# A minibinder against a Pseudomonadota peptidase

The target was a peptidase from Pseudomonadota.

Target sequence: MIATIRHKGLRHLYERGETHGVSGDQIKRLRRILILLDNAASLDDLDAMPGMRLHPKTGDLKGMWSLSVTGNWRVVFRFDDGDVNDVDLLDYH

Starting binder: MEMTRAELFTAVFMLLDKKEAEEGRPLTPEEKKEVAREFFEKNISDEKEQERLLEKMVELAIN

A model of the two together, with the target as the first chain:
């Protein structure tokens, strides 16, 4: 279950369904990622759809996981026993 | 064996994508809702759970 979201636009999409804080071409993918994060019992649940590319982060984001959105955009988060925290939307150019 | 919630949502997303490919167009919000409803009815025996998952789809995935 999602407990905290760092990215304001993603938080508004999750809490209120508001789309103006994210790119229009990302909305479908982000909504699906949010549902899966909210309902995942394990990390395996998060890599089931094609193109998710779940992987652990290193360096400054050590302890976080990454999912692919579109292009170089990623959703990153902490996962501990079904609890999802610090959800963020980042561009890796 | 029962499907988990995450497995049920993954299956619905893949089914929606398949139907859009077959139709050659995006499905409307109402069409997506009916696809999800039919899938949940066939695969979930508990009607309260069917409604809970369908509500989540409407809130986050259909619009």
């Amino acid at each position: 279950m999602i407990a905290t979201i760092r990215h304001k636009g993603l938080r508004h999409l999750y809490e209120r369904g508001e789309t103006h804080g994210v790119s229009g071409d990302q909305i479908k993918r982000l909504r699906r990622i949010l549902i899966l994060l909210d309902n995942a019992a394990s990390l395996d649940d998060l890599d089931a759809m094609p193109g998710m590319r779940l992987h652990p982060k290193t360096g400054d984001l050590k302890g976080m996981w990454s999912l692919s959105v579109t292009g170089n955009w990623r959703v990153v988060f902490r996962f501990d026993d079904g609890d999802v925290n610090d959800v963020d939307l980042l561009d890796y150019h | 064996m029962e499907m988990t919630r995450a497995e049920l949502f993954t299956a619905v997303f893949m089914l929606l994508d398949k139907k859009e490919a077959e139709e050659g167009r995006p499905l409307t919000p109402e069409e997506k809702k009916e696809v999800a409803r039919e899938f949940f009815e066939k695969n979930i025996s508990d009607e309260k759970e069917q409604e809970r998952l369908l509500e989540k789809m409407v809130e986050l995935a259909i619009n």

All structures and binding effects described here were predicted by computation rather than measured.

## The face of helix 1

The first round introduced D17S/E20R into the binder's helix 1, where D17 formed salt bridges with target K28 and R32, and E20 with K28. Put simply, the pair was predicted to make the binder stick far less tightly. S17 only grazed R32, and R20 found no stable partner. Removing both acids and adding a positive charge probably spoiled the match to this basic patch.

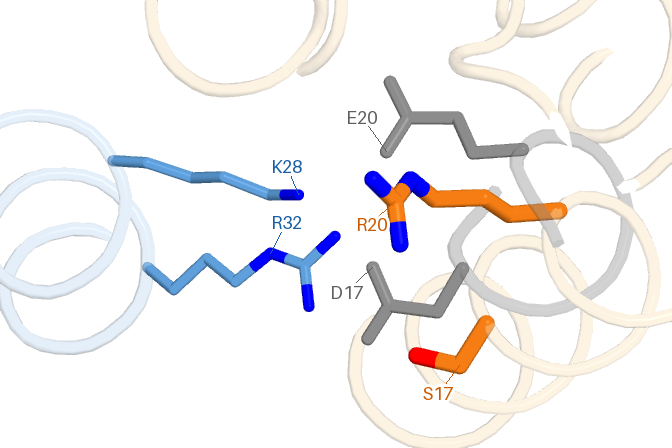
D17S/E20R near target K28 and R32, with old side chains in gray, new ones in orange and target residues in blue. Dashes in these pictures mark polar contacts in a single prediction; the text goes by what most predictions agree on, which may be fewer bonds.

Round two tried F13L/L16D/D17Y on the starting binder. F13 lay against target R32, I35, L36 and M49, L16 brushed R32, and D17 held its salt bridges. The modelled interface was much less stable. No reliable binding mode emerged, so any explanation is tentative, but an aromatic ring and a complementary charge had been removed together.

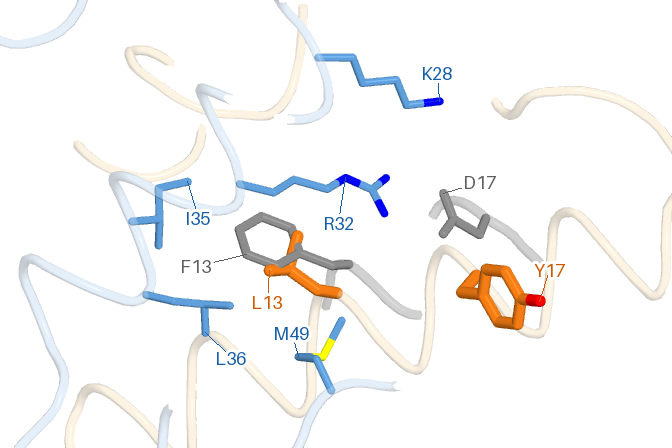
F13L and D17Y with target K28, R32, I35, L36 and M49.

Next, R5S shortened a binder side chain that rested against target N39. Predicted affinity decreased relative to the starting design, still the current lead. S5 hardly reached N39, and a backbone hydrogen bond between binder L60 and target R31 also disappeared. Arginine's length probably supplied packing that serine could not.

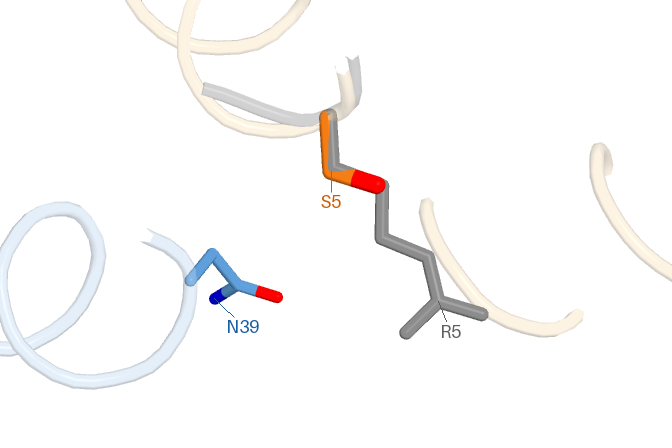
R5S beside target N39.

E7Q neutralized a helix 1 residue with no persistent target contact. For this variant, the computed association was favored over the current lead, which it replaced. Q7 made slight contact with target D45, so the amide may have relieved repulsion between two acids.

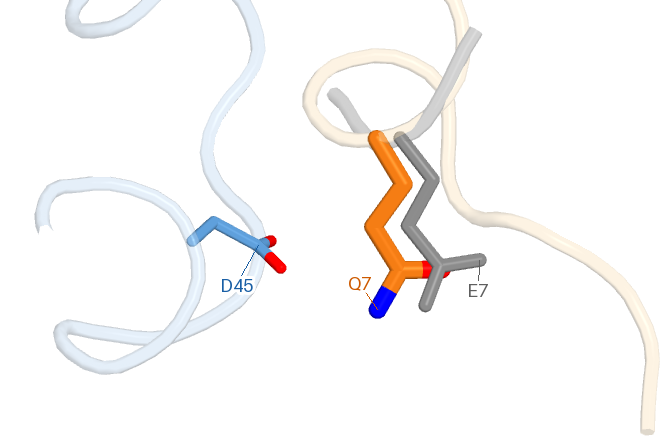
E7Q beside target D45.

On that background, R5Q/T10V/F13L altered the binder residues touching target N39 (R5), A48 and M49 (T10), and the patch around L36 (F13). The prediction was a large loss in affinity. The complex could not be modelled reliably. F13L had now appeared in two such variants, which cast suspicion on it without isolating its effect.

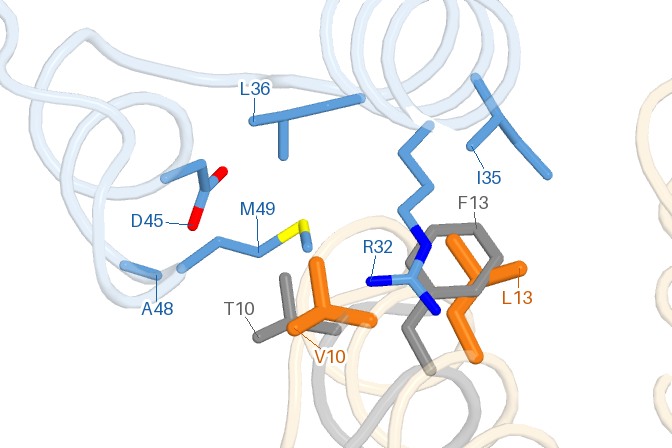
F13L and T10V with target R32, I35, L36, D45, A48 and M49.

## Helices 1 and 3 around target I35

Round six combined A6S/E20L/A61Q. Binder A6 sat against target D45, E20 paired with K28, and A61, in helix 3, lightly touched R31 and I35. The variant's predicted affinity was roughly maintained, and the lead stayed. S6 kept the D45 contact, while L20 gave up the salt bridge. Binder Q61 settled against R31, I62 against R31 and I35, and the backbone at N63 hydrogen-bonded to R32. These gains may have offset the lost bridge, or that bridge may have mattered little.

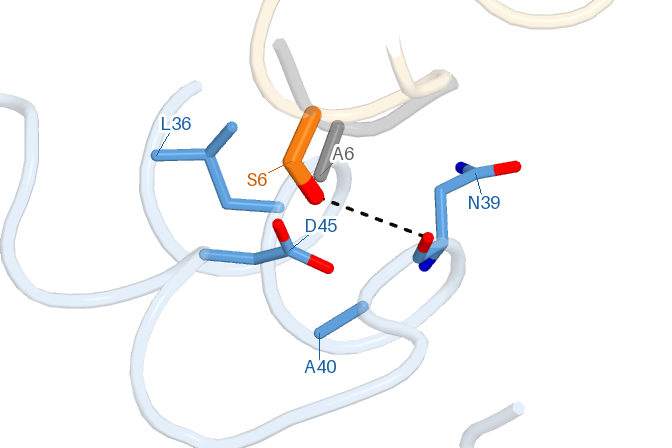
A6S among target L36, N39, A40 and D45.

F9Y added a hydroxyl to the helix 1 ring that lay across target I35 and N39. The binder was predicted to stick about as tightly as before, and the mutation was not kept. Y9 touched the same residues, suggesting that the hydroxyl was tolerated but added little.

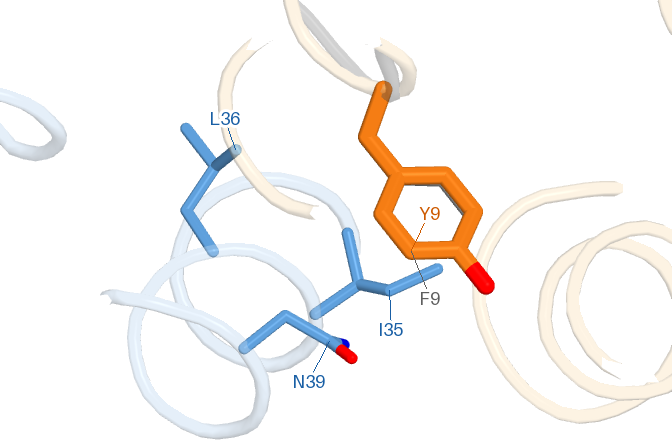
F9Y with target I35, L36 and N39.

The following round tested F9Y/A61V, pairing that ring change with replacement of the alanine at the edge of target R31 and I35. The modelled interface was more stable, and this became the current lead. Y9 retained its contacts, and V61 now nestled against I35. Since F9Y alone had been neutral, the gain probably came from valine's larger nonpolar surface, alone or in concert with tyrosine.

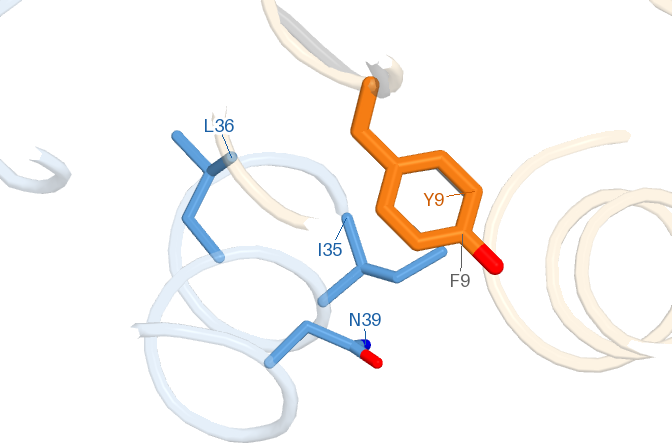
F9Y, from the F9Y/A61V variant, with target I35, L36 and N39.

Round nine made E20A/M57Y/L60M. Binder E20 paired with target K28, M57 skimmed I35, and L60 lay against Y14 and I35. Predicted affinity approximately matched the current lead, which was retained. A20 lost contact, Y57 remained peripheral, M60 additionally reached L34, and binder N63 gained a backbone hydrogen bond to R31. Flexible methionine apparently fitted this nonpolar site, and the E20 bridge again seemed expendable, although compensation was possible.

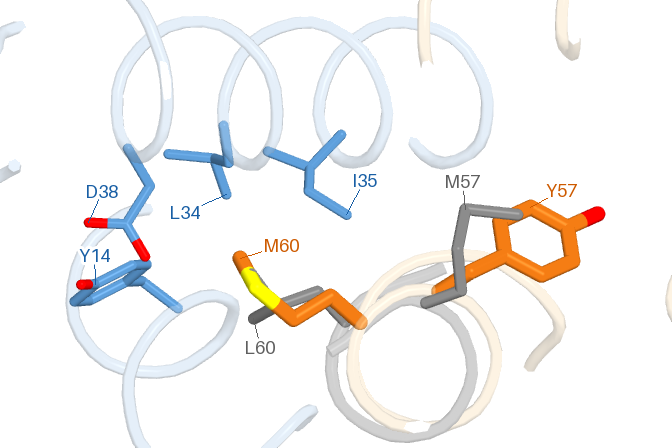
L60M and M57Y with target Y14, L34, I35 and D38.

F39W enlarged a residue in the binder's helix 2 that had no lasting contact with the target. The computed association was about on par with the current lead, and the mutation was dropped. W39 also stayed clear of the target, which probably explains the indifference.

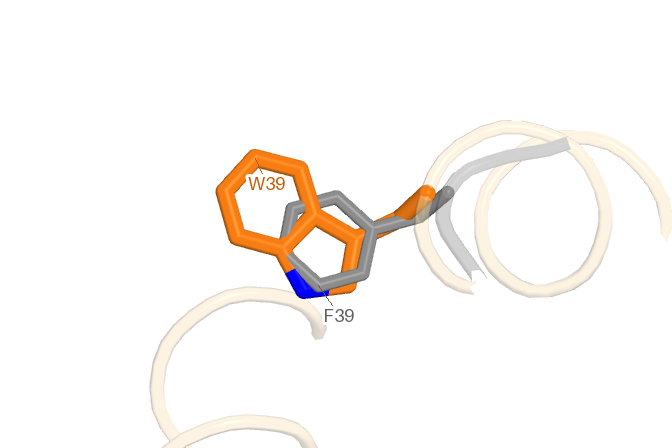
F39W, with no target residue close enough to be drawn.

## Side chains facing target Y14, I35 and N39

Y9V/E20W/L60K changed the binder's ring on target I35 and N39, its acid beside K28, and its leucine on Y14 and I35. This variant showed a large predicted loss in affinity. V9 merely brushed L36, and W20 brushed K28. K60 kept the leucine's contacts and hydrogen-bonded to the Y14 backbone, but binder T4 lost its hydrogen bond to D45, F13 left L36, and K56 left I35. A shrunken position 9 and a charge on a nonpolar surface could both have contributed.

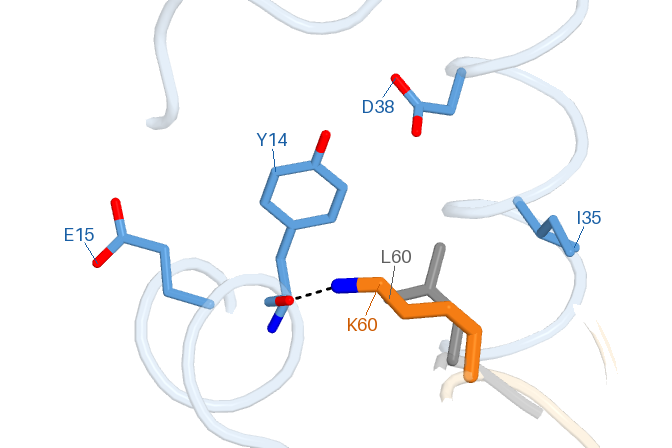
L60K with target Y14, E15, I35 and D38.

Round twelve introduced Y9W/F13R, replacing the binder rings that covered target I35 and N39 (Y9) and R32, I35, L36 and M49 (F13). Predicted affinity decreased sharply. No dependable arrangement of the complex was found. Arginine seems ill suited to a largely hydrophobic patch beside R32, though tryptophan may have shared the blame.

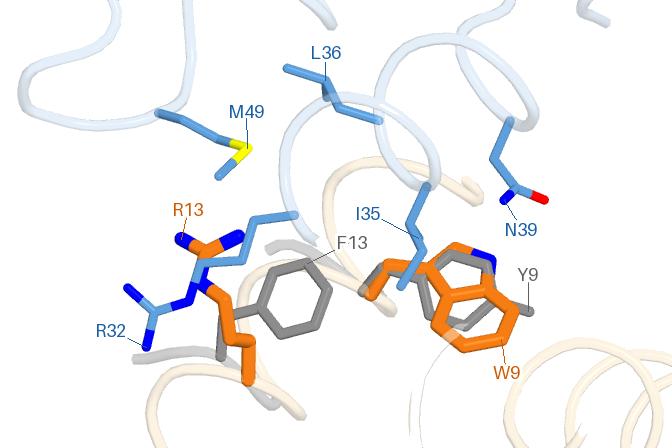
F13R and Y9W with target R32, I35, L36, N39 and M49.

Q7Y/Y9W/L60F placed larger aromatics where binder Q7 grazed target D45, Y9 met I35 and N39, and L60 met Y14 and I35. The binder was expected to stick much less tightly. W9 and F60 kept the same partners, but Y7 had none, and binder V61 lost I35. The added bulk may have disturbed the fit, although the contacts hardly explain so large a drop.

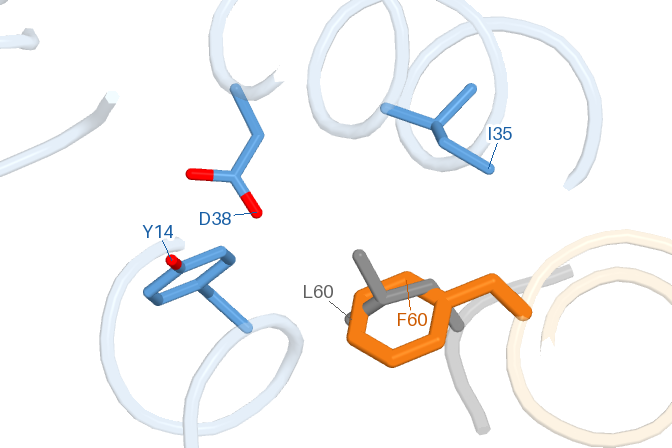
L60F with target Y14, I35 and D38.

## The binder's C-terminal region and helix 1

Round fourteen made K56Q/L60I/N63Q. Binder K56 touched target I35 and formed a salt bridge with D38, L60 lay on Y14 and I35, and the terminal N63 just reached R31. The modelled interface was more stable, making this the current lead. Q56 stayed on I35 and hydrogen-bonded to D38 and N39, I60 kept the leucine's partners, and Q63 lay more fully against R31. Binder A6 also gained contact with N39. An amide can both donate and accept hydrogen bonds, which may suit D38 and N39, but no mutation could be credited individually.

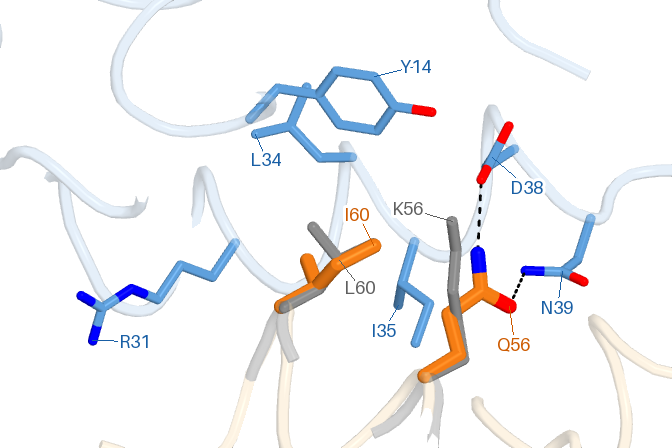
L60I and K56Q with target Y14, R31, L34, I35, D38 and N39.

Y9P/D17E/I60L then altered the binder's ring on target I35 and N39, its acid between K28 and R32, and its isoleucine on Y14 and I35. Predicted affinity fell far below the current lead's. E17 preserved the salt bridges, and L60 kept its packing while adding a backbone hydrogen bond to R31. Binder R52 gained a hydrogen bond to N39, and M57 met I35. However, P9 lost N39, binder T10 lost A48, and F13 lost L36 and M49. Proline, lacking a backbone NH, plausibly distorted helix 1.

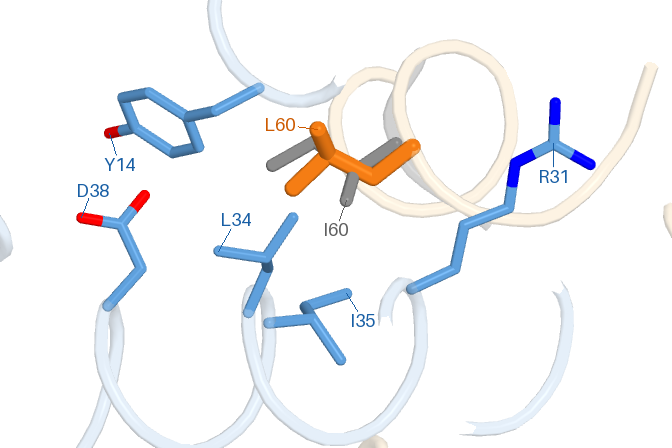
I60L with target Y14, R31, L34, I35 and D38.

Y9M/I60W revisited binder position 9, facing target I35 and N39, and position 60, facing Y14 and I35. The computed association was disfavored relative to the current lead. Both new residues kept those partners, and W60 also reached L34, but binder A6 lost N39 and Q56 lost its hydrogen bond to D38. The indole may have crowded helix 3, or methionine may have been a poorer cover than a flat ring.

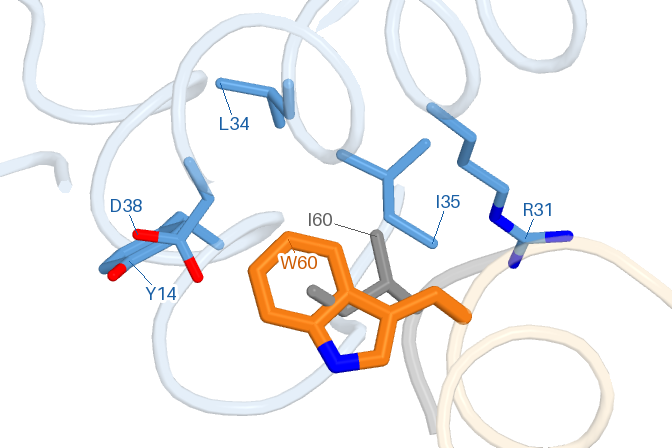
I60W with target Y14, R31, L34, I35 and D38.

T10V/F13H/D17E changed binder T10 on target A48 and M49, F13 on the patch around L36, and D17 between K28 and R32. The result was a large predicted loss in affinity. The binder could not be placed with confidence. Histidine is smaller and more polar than phenylalanine and probably suited the patch poorly, but its effect was not separable from the others.

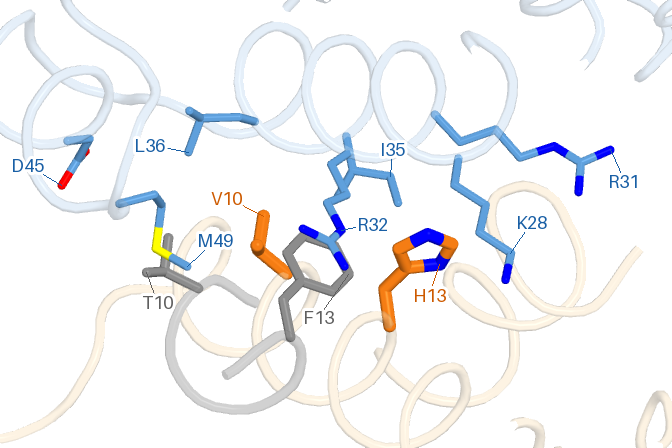
T10V and F13H with target K28, R31, R32, I35, L36, D45 and M49.

## What the target asks of a binder

The best design was the lead from round fourteen, carrying E7Q/F9Y/K56Q/L60I/A61V/N63Q. It had a confidently modelled interface and was predicted to bind far better than the starting design.

Final binder: MEMTRAQLYTAVFMLLDKKEAEEGRPLTPEEKKEVAREFFEKNISDEKEQERLLEQMVEIVIQ

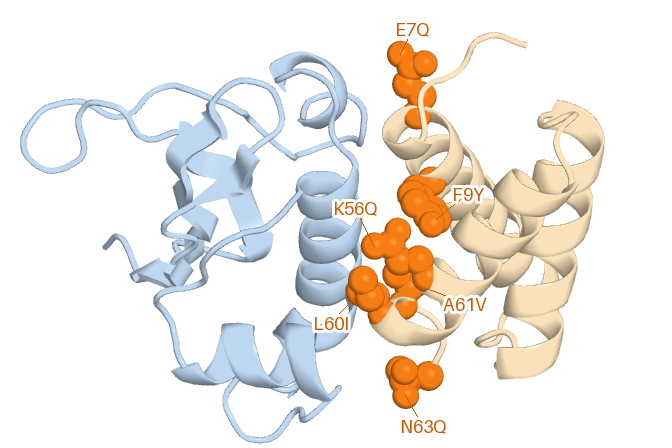
The final complex, with the target in pale blue, the binder in pale orange and side chains that differ from the start as orange spheres.

The predictions favored a hydrophobic center around target I35, L36 and M49, covered by binder F13 and by phenylalanine or tyrosine at position 9. Every variant that replaced F13 lost a reliable binding mode, though each carried other mutations. From helix 3, they favored a medium-sized nonpolar residue at 60, facing target Y14 and I35, and valine at 61.

Around that center, the favored designs kept an acid at binder position 17 for target K28 and R32, whereas E20 appeared more replaceable. They also kept T10 against target A48 and M49 and the long R5 against N39. Glutamine was preferred to glutamate at 7, near target D45, and glutamines at 56 and 63 accompanied a predicted gain beside D38, N39 and R31.

The predictions argued against shortening R5 and against stripping away both acids that face the basic patch. With less certainty, because these mutations came in combinations, they also disfavored replacing F13, putting valine, proline, methionine or tryptophan at 9, and placing lysine or a bulky aromatic at 60.